Side-chain requirements for a minibinder against an actinomycete MazG domain

The surface that the binder covers is a helical stretch of methionines and other nonpolar residues, interspersed with glutamates and glutamines and flanked by two loops, one of them positively charged. It belongs to the NTP pyrophosphohydrolase MazG putative catalytic core domain-containing protein from Actinomycetes. The structures and binding effects described here are computed, and are presumably sensible estimates rather than measurements.

Target sequence: MTDDSTWETVERLKQWLDDNDGLALEMAPVMRLLKLQEEIGEAAQATMGALGANPRKGKSHTWEDAEAEVCDVILSGMVLLATLTPHAAKRFEERLGIIAERSLVANP

Starting binder, 93 residues: SKEKEKKKKSLKAFVKLVEKNFKNLKKIIKELEDQLKNSKDKKIRKSLKKLIKNNKLQKKILVKESIKYYLEISGDDYDEDDLKKLYDMKKQL

Predicted structure:
Amino acid sequence: MTDDSTWETVERLKQWLDDNDGLALEMAPVMRLLKLQEEIGEAAQATMGALGANPRKGKSHTWEDAEAEVCDVILSGMVLLATLTPHAAKRFEERLGIIAERSLVANP
Amino acid sequence: SKEKEKKKKSLKAFVKLVEKNFKNLKKIIKELEDQLKNSKDKKIRKSLKKLIKNNKLQKKILVKESIKYYLEISGDDYDEDDLKKLYDMKKQL
Repeated sequence: MTDDSTWETVERLKQWLDDNDGLALEMAPVMRLLKLQEEIGEAAQATMGALGANPRKGKSHTWEDAEAEVCDVILSGMVLLATLTPHAAKRFEERLGIIAERSLVANP
Repeated sequence: SKEKEKKKKSLKAFVKLVEKNFKNLKKIIKELEDQLKNSKDKKIRKSLKKLIKNNKLQKKILVKESIKYYLEISGDDYDEDDLKKLYDMKKQL
């Protein structure tokens, strides 16, 4: 469960990107969605590489590599949400509550 | 103008990011196809085929939506080389 200091840091990172990436603000949602997609691709490759799932390649990654890529996916998703709404922390907690009720309370 | 130059820079970055995502999807599909080639278990083969199909669909969506978006944003200011890169990816579908 994410605390307020985490979302405060994410919102500062999003603002830093707005101020420093040199890109048109109107394109930020699309660019950040594509960045999230890139990180998902990297996470998939790292996880499959850590499992040794491709017999031609053996283990090309460590589980530490996979963990780092999953962190990048999470952070990219949080930055995208902060780009879409000024209420990212609230929206995420509302969504988390819906999913937790559905899975942990109603269907344990 | 500064806004026009910023928009051109953004469009170029967009195309590069689309290319990166296209390459990643190709790699994932290739790895799944290699796993399918070496798998005998019927349930695993079925799951791999579904994953391959879904990733190929994502690749198609990426390319088609990226071309649509690029043309909408660039209007008459499109870059011929970048547009060619997008259509080359479409030819690979």

The binder's first helix supplies most of the interface. Its L11, F14 and L17, with Y69 from the second helix, cover target M27, V30, M31 and L34. The middle of the first helix crosses target Q37 to Q45, and its far end reaches the loop carrying target R56 and K57. Each round mutates the best binder so far, called the parent sequence, and is compared with it.

In round 1, S10R is expected to reduce affinity greatly. Binder S10 fits against target L23 and M27 and hydrogen-bonds to the backbone of target A24. The variant cannot be placed reliably on the target, but a long, charged arginine is plausibly too large for this snug site.

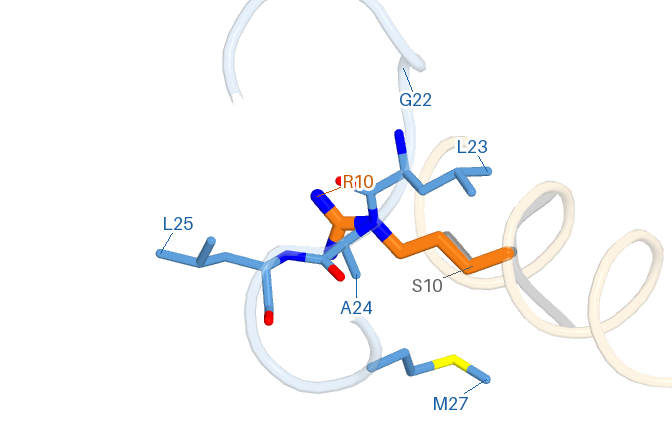
S10R is overlaid on the parent's pose near target G22, L23, A24, L25 and M27, with the old side chain gray, the new one orange and target residues blue. The close-ups each come from a single predicted structure, whose polar contacts are dashed; the discussion ignores those that don't recur across predictions.

Round 2 introduces K27Y, and predicted binding is essentially unchanged. Tyrosine rests against target Q45 as lysine did, so the ring seems to offer nothing extra. The parent sequence stays.

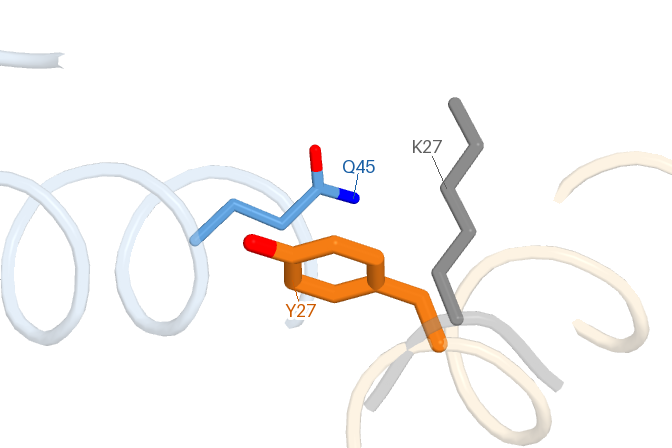
K27Y beside target Q45.

N21V/I73K, in round 3, leaves expected affinity about the same. Valine still touches target Q37 and E38 but cannot make asparagine's hydrogen bonds to the target backbone. On the second helix, binder K73 gains a salt bridge to target E26, while binder K20 loses one to target E42. Gains and losses may cancel, and neither mutation is kept.

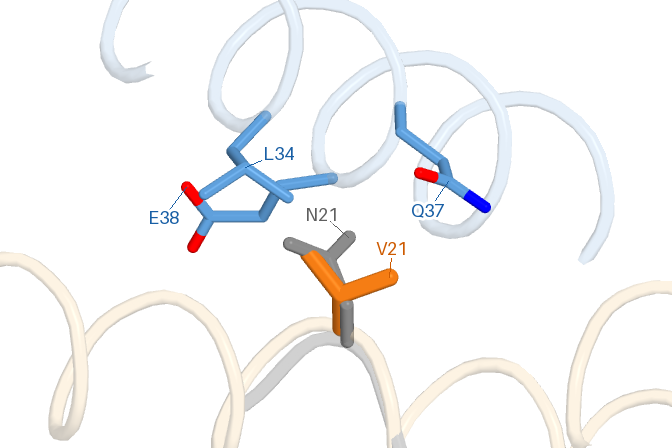
N21V with target L34, Q37 and E38.

With N21Y/I28V in round 4, predicted binding is weaker. Tyrosine replaces the amide that bonds to the backbone of target L34 and E38, and valine shortens the side chain lying against target A44. Crowding or lost contact could be responsible, though the variant's placement is too uncertain to tell.

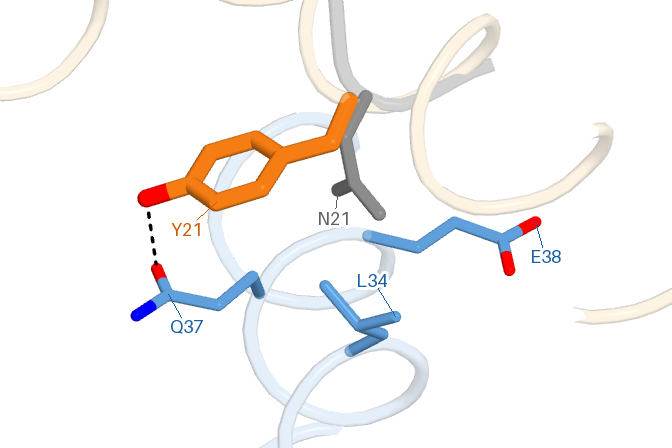
N21Y near target L34, Q37 and E38.

Round 5 combines V15L/N24Q/Y69F, which is expected to reduce affinity. In the parent sequence, V15 has no consistent target contact, N24 hydrogen-bonds to target E42 and Q45, and Y69 covers target M27 and V30. All three mutations are conservative, and without a dependable model of the complex the loss is unexplained.

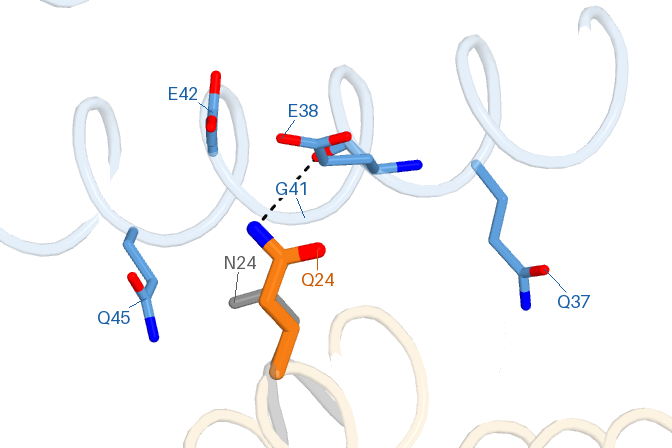
N24Q among target Q37, E38, G41, E42 and Q45.

In round 6, E31Q/L62I gives weaker predicted binding. Binder E31 lies against target M48 and forms a salt bridge with target K57, whereas binder L62 only grazes target L34 and Q37. Removal of the charge is a plausible cause, but it is not tested alone, and the bound arrangement is uncertain.

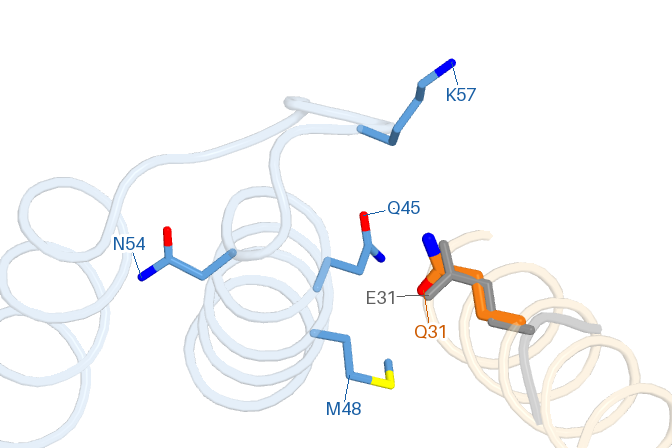
E31Q with target Q45, M48, N54 and K57.

K30Q, in round 7, has no appreciable effect on predicted affinity. It removes a positive charge close to target R56, and the glutamine finds no lasting partner. That repulsion apparently costs little, and the binder keeps K30.

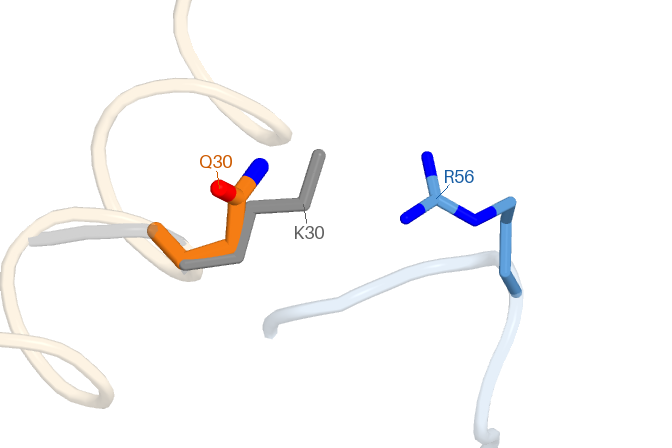
K30Q beside target R56.

Round 8 tests S10M/E31W/Q35I, and predicted binding is much weaker. Methionine enlarges the side chain beside target L23 and M27, tryptophan removes the charge facing target K57, and isoleucine replaces the glutamine against target A53. No trustworthy complex emerges. The first two mutations echo rounds 1 and 6, but their shares cannot be separated.

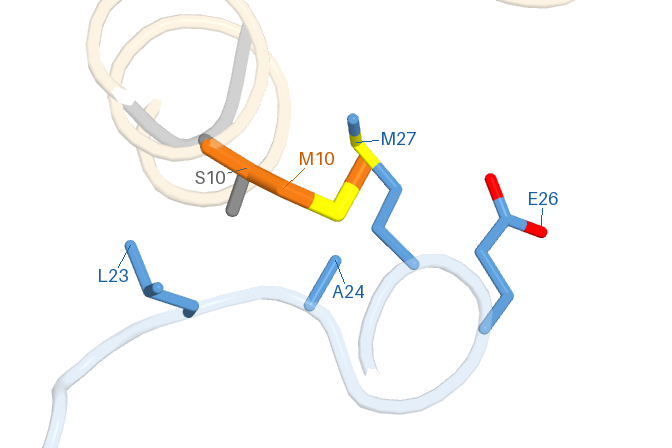
S10M, overlaid on the parent's pose, near target L23, A24, E26 and M27.

In round 9, N24I/K27E is expected to enhance affinity. Binder position 24 trades hydrogen bonds with target E42 and Q45 for close contact with target E38 and G41, while binder E27 now hydrogen-bonds to target Q45. Binder I28 also shifts from target A44 to G41. Glycine leaves the surface of a helix exposed, and isoleucine may cover it well, although either mutation could supply the gain. Both enter the parent sequence.

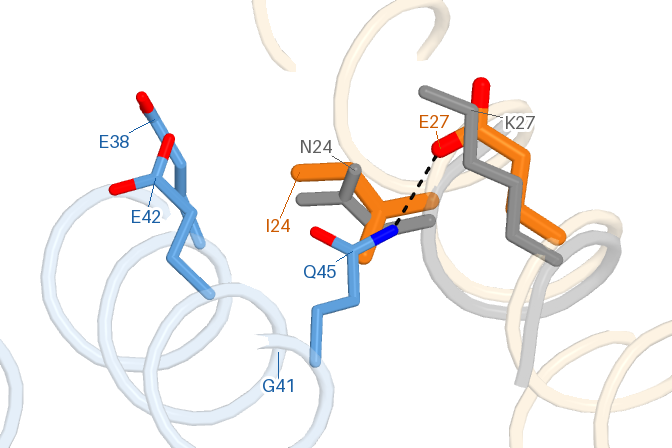
N24I and K27E facing target E38, G41, E42 and Q45.

L17I/E27Q/Q35H follows in round 10 and weakens predicted binding. Binder I17 adds target K35 to its contacts with M31 and L34, and binder Q27 keeps the bond to target Q45. However, binder H35 loses contact with target A53, and binder E31 loses the hydrogen bond it makes to target N54 in the parent sequence. A looser hold on this loop may explain the decline.

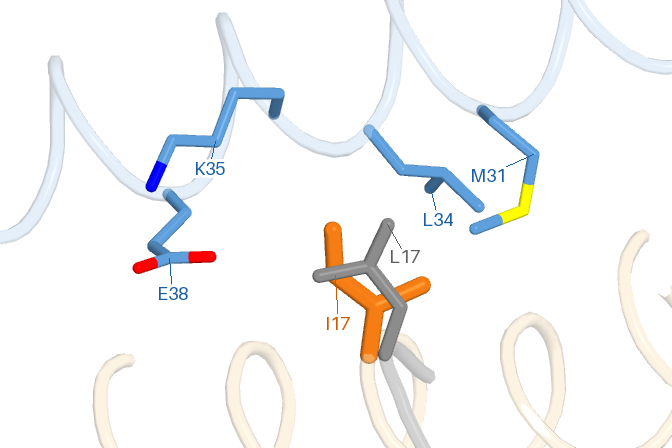
L17I with target M31, L34, K35 and E38.

Round 11 pairs N21L/E31N, and expected affinity falls. Leucine touches target L34, Q37 and E38 but forfeits the backbone hydrogen bonds. Binder N31 stays against target M48 and N54, yet loses both the hydrogen bond to N54 and the salt bridge to target K57. Simple contact seems a poor substitute for these polar interactions.

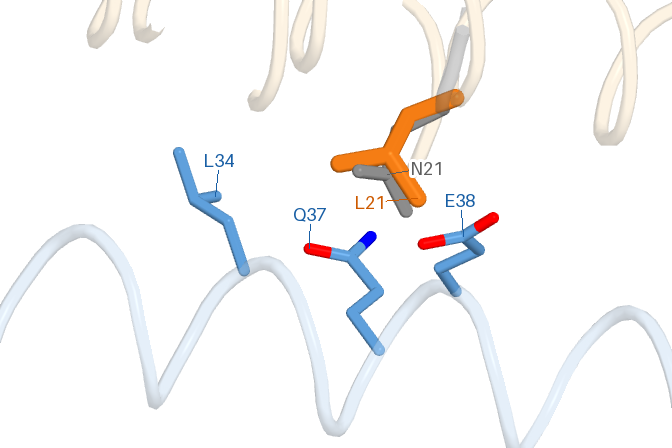
N21L beside target L34, Q37 and E38.

With E31D alone in round 12, predicted binding is much stronger. Aspartate retains the salt bridge to target K57 and the contacts with target M48 and N54, though not the hydrogen bond to N54. Meanwhile, binder I28 reaches target M48 and binder D34 settles against target N54. Carrying the same charge on a side chain one carbon shorter probably lets the helix sit closer. D31 is carried forward.

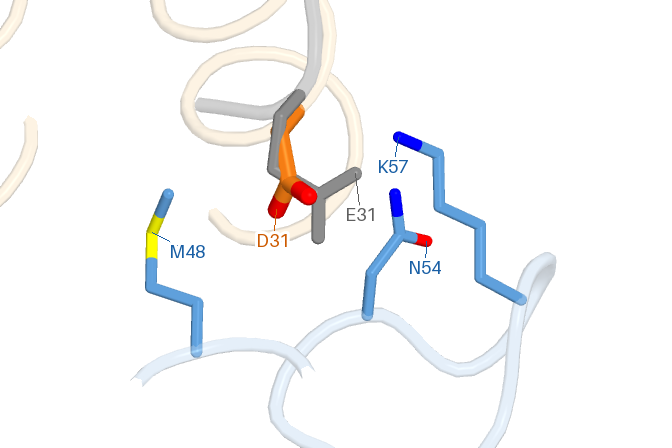
E31D with target M48, N54 and K57.

Round 13 makes S10T/A13L/L17Q, which is expected to enhance affinity. Threonine preserves serine's contacts, including the bond to the backbone of target A24, and binder L13, like alanine, only brushes target L23 and M31. Binder Q17 leaves target M31, stays against L34 and gains a hydrogen bond to target E38. Binder N21 gains one to target Q37, although binder F14 loses target M27 and binder K20 loses its bridge to target E42. Glutamine may suit this border between nonpolar and acidic surface, but its contribution is not isolated. All three mutations join the parent sequence.

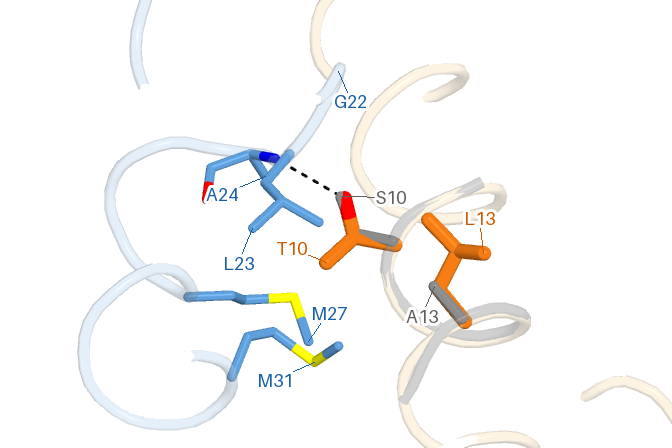
S10T and A13L near target G22, L23, A24, M27 and M31.

After K7R/Q58E/I73V in round 14, predicted binding is about as strong as before. Binder R7 remains at the fringe of the interface, while on the second helix E58 gains a hydrogen bond to target Q37 and V73 meets target M27 more fully. These added contacts bring no evident net benefit, and the mutations are not retained.

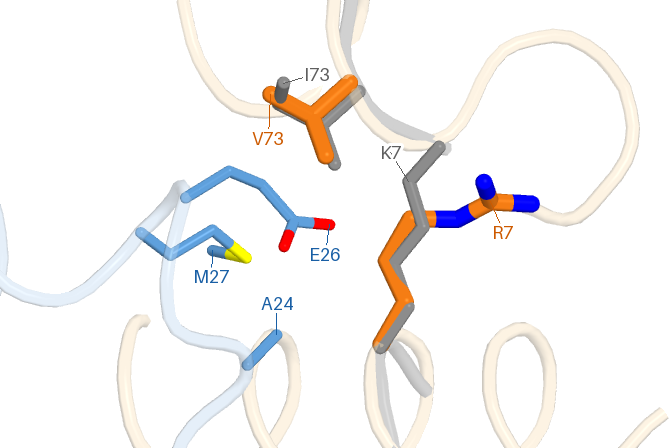
K7R and I73V with target A24, E26 and M27.

In round 15, K6F is expected to reduce affinity. Lysine runs along target G22, L23 and A24, whereas phenylalanine touches only A24. A flexible side chain probably follows this loop better than a rigid ring.

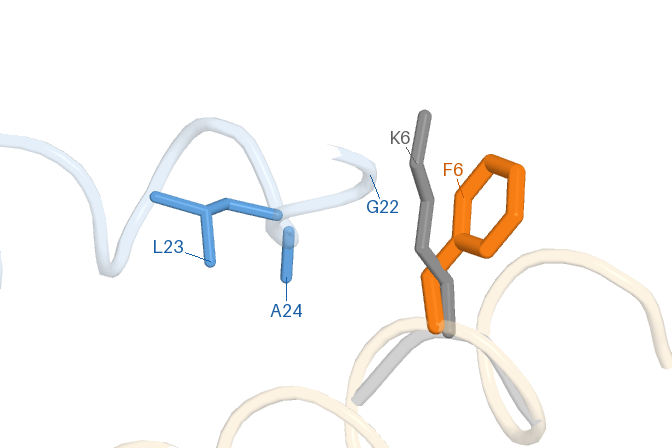
K6F beside target G22, L23 and A24.

Round 16 applies L13F/Q17H/D31T, and predicted binding is far weaker. Binder F13 rests on target L23, and binder H17 keeps the bond to target E38 while reaching target M31. Binder T31, however, loses target N54 and the salt bridge to target K57. Binder D34 also lets go of target N54, and binder N21 loses its bond to target Q37. Release of the loop is the likeliest cause, consistent with the other uncharged replacements at position 31, though each came with additional mutations.

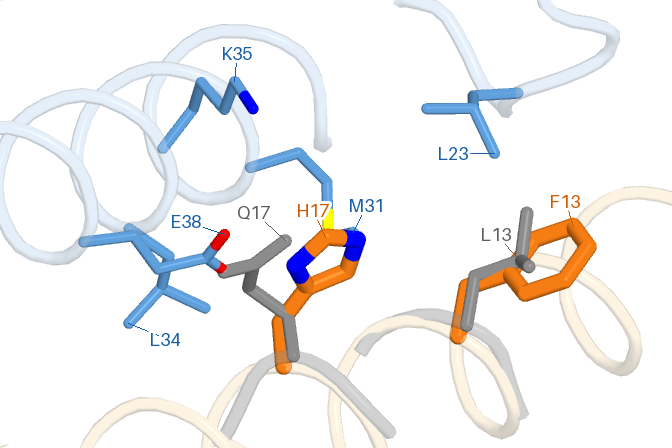
Q17H and L13F among target L23, M31, L34, K35 and E38.

The best design overall comes from round 13. It carries S10T/A13L/L17Q/N24I/K27E/E31D, its interface is modelled with confidence, and its predicted binding is much stronger than that of the starting binder.

Final sequence: SKEKEKKKKTLKLFVKQVEKNFKILKEIIKDLEDQLKNSKDKKIRKSLKKLIKNNKLQKKILVKESIKYYLEISGDDYDEDDLKKLYDMKKQL

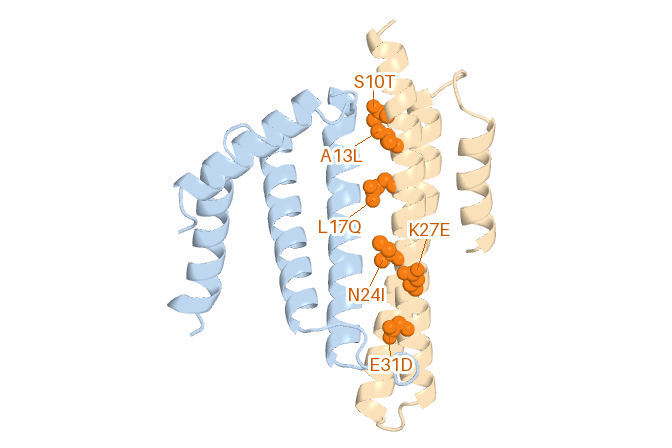
The whole final complex, with the target pale blue, the binder pale orange and side chains that differ from the start as orange spheres.

Against this target, the predictions favor a helix that holds both loops and matches the surface between them. The clearest preference is for a short acidic side chain, aspartate, at binder position 31 opposite target K57, accompanied by binder D34 against target N54 and R56. In the middle, the favored design covers target G41 with nonpolar I24 and I28, and uses polar Q17, N21 and E27 to hydrogen-bond to target E38, Q37 and Q45, respectively, although this evidence comes mostly from combined mutations. Binder L11, F14 and Y69 cover the methionine-rich patch, but none is tested alone.

At the other loop, the predictions favor a small hydroxyl-bearing residue at binder position 10 and a flexible lysine at position 6. They argue against long side chains at 10 and phenylalanine at 6 and, less directly, against losing the charge at 31 or placing leucine or tyrosine at 21. Extra contacts from the second helix show no clear predicted benefit.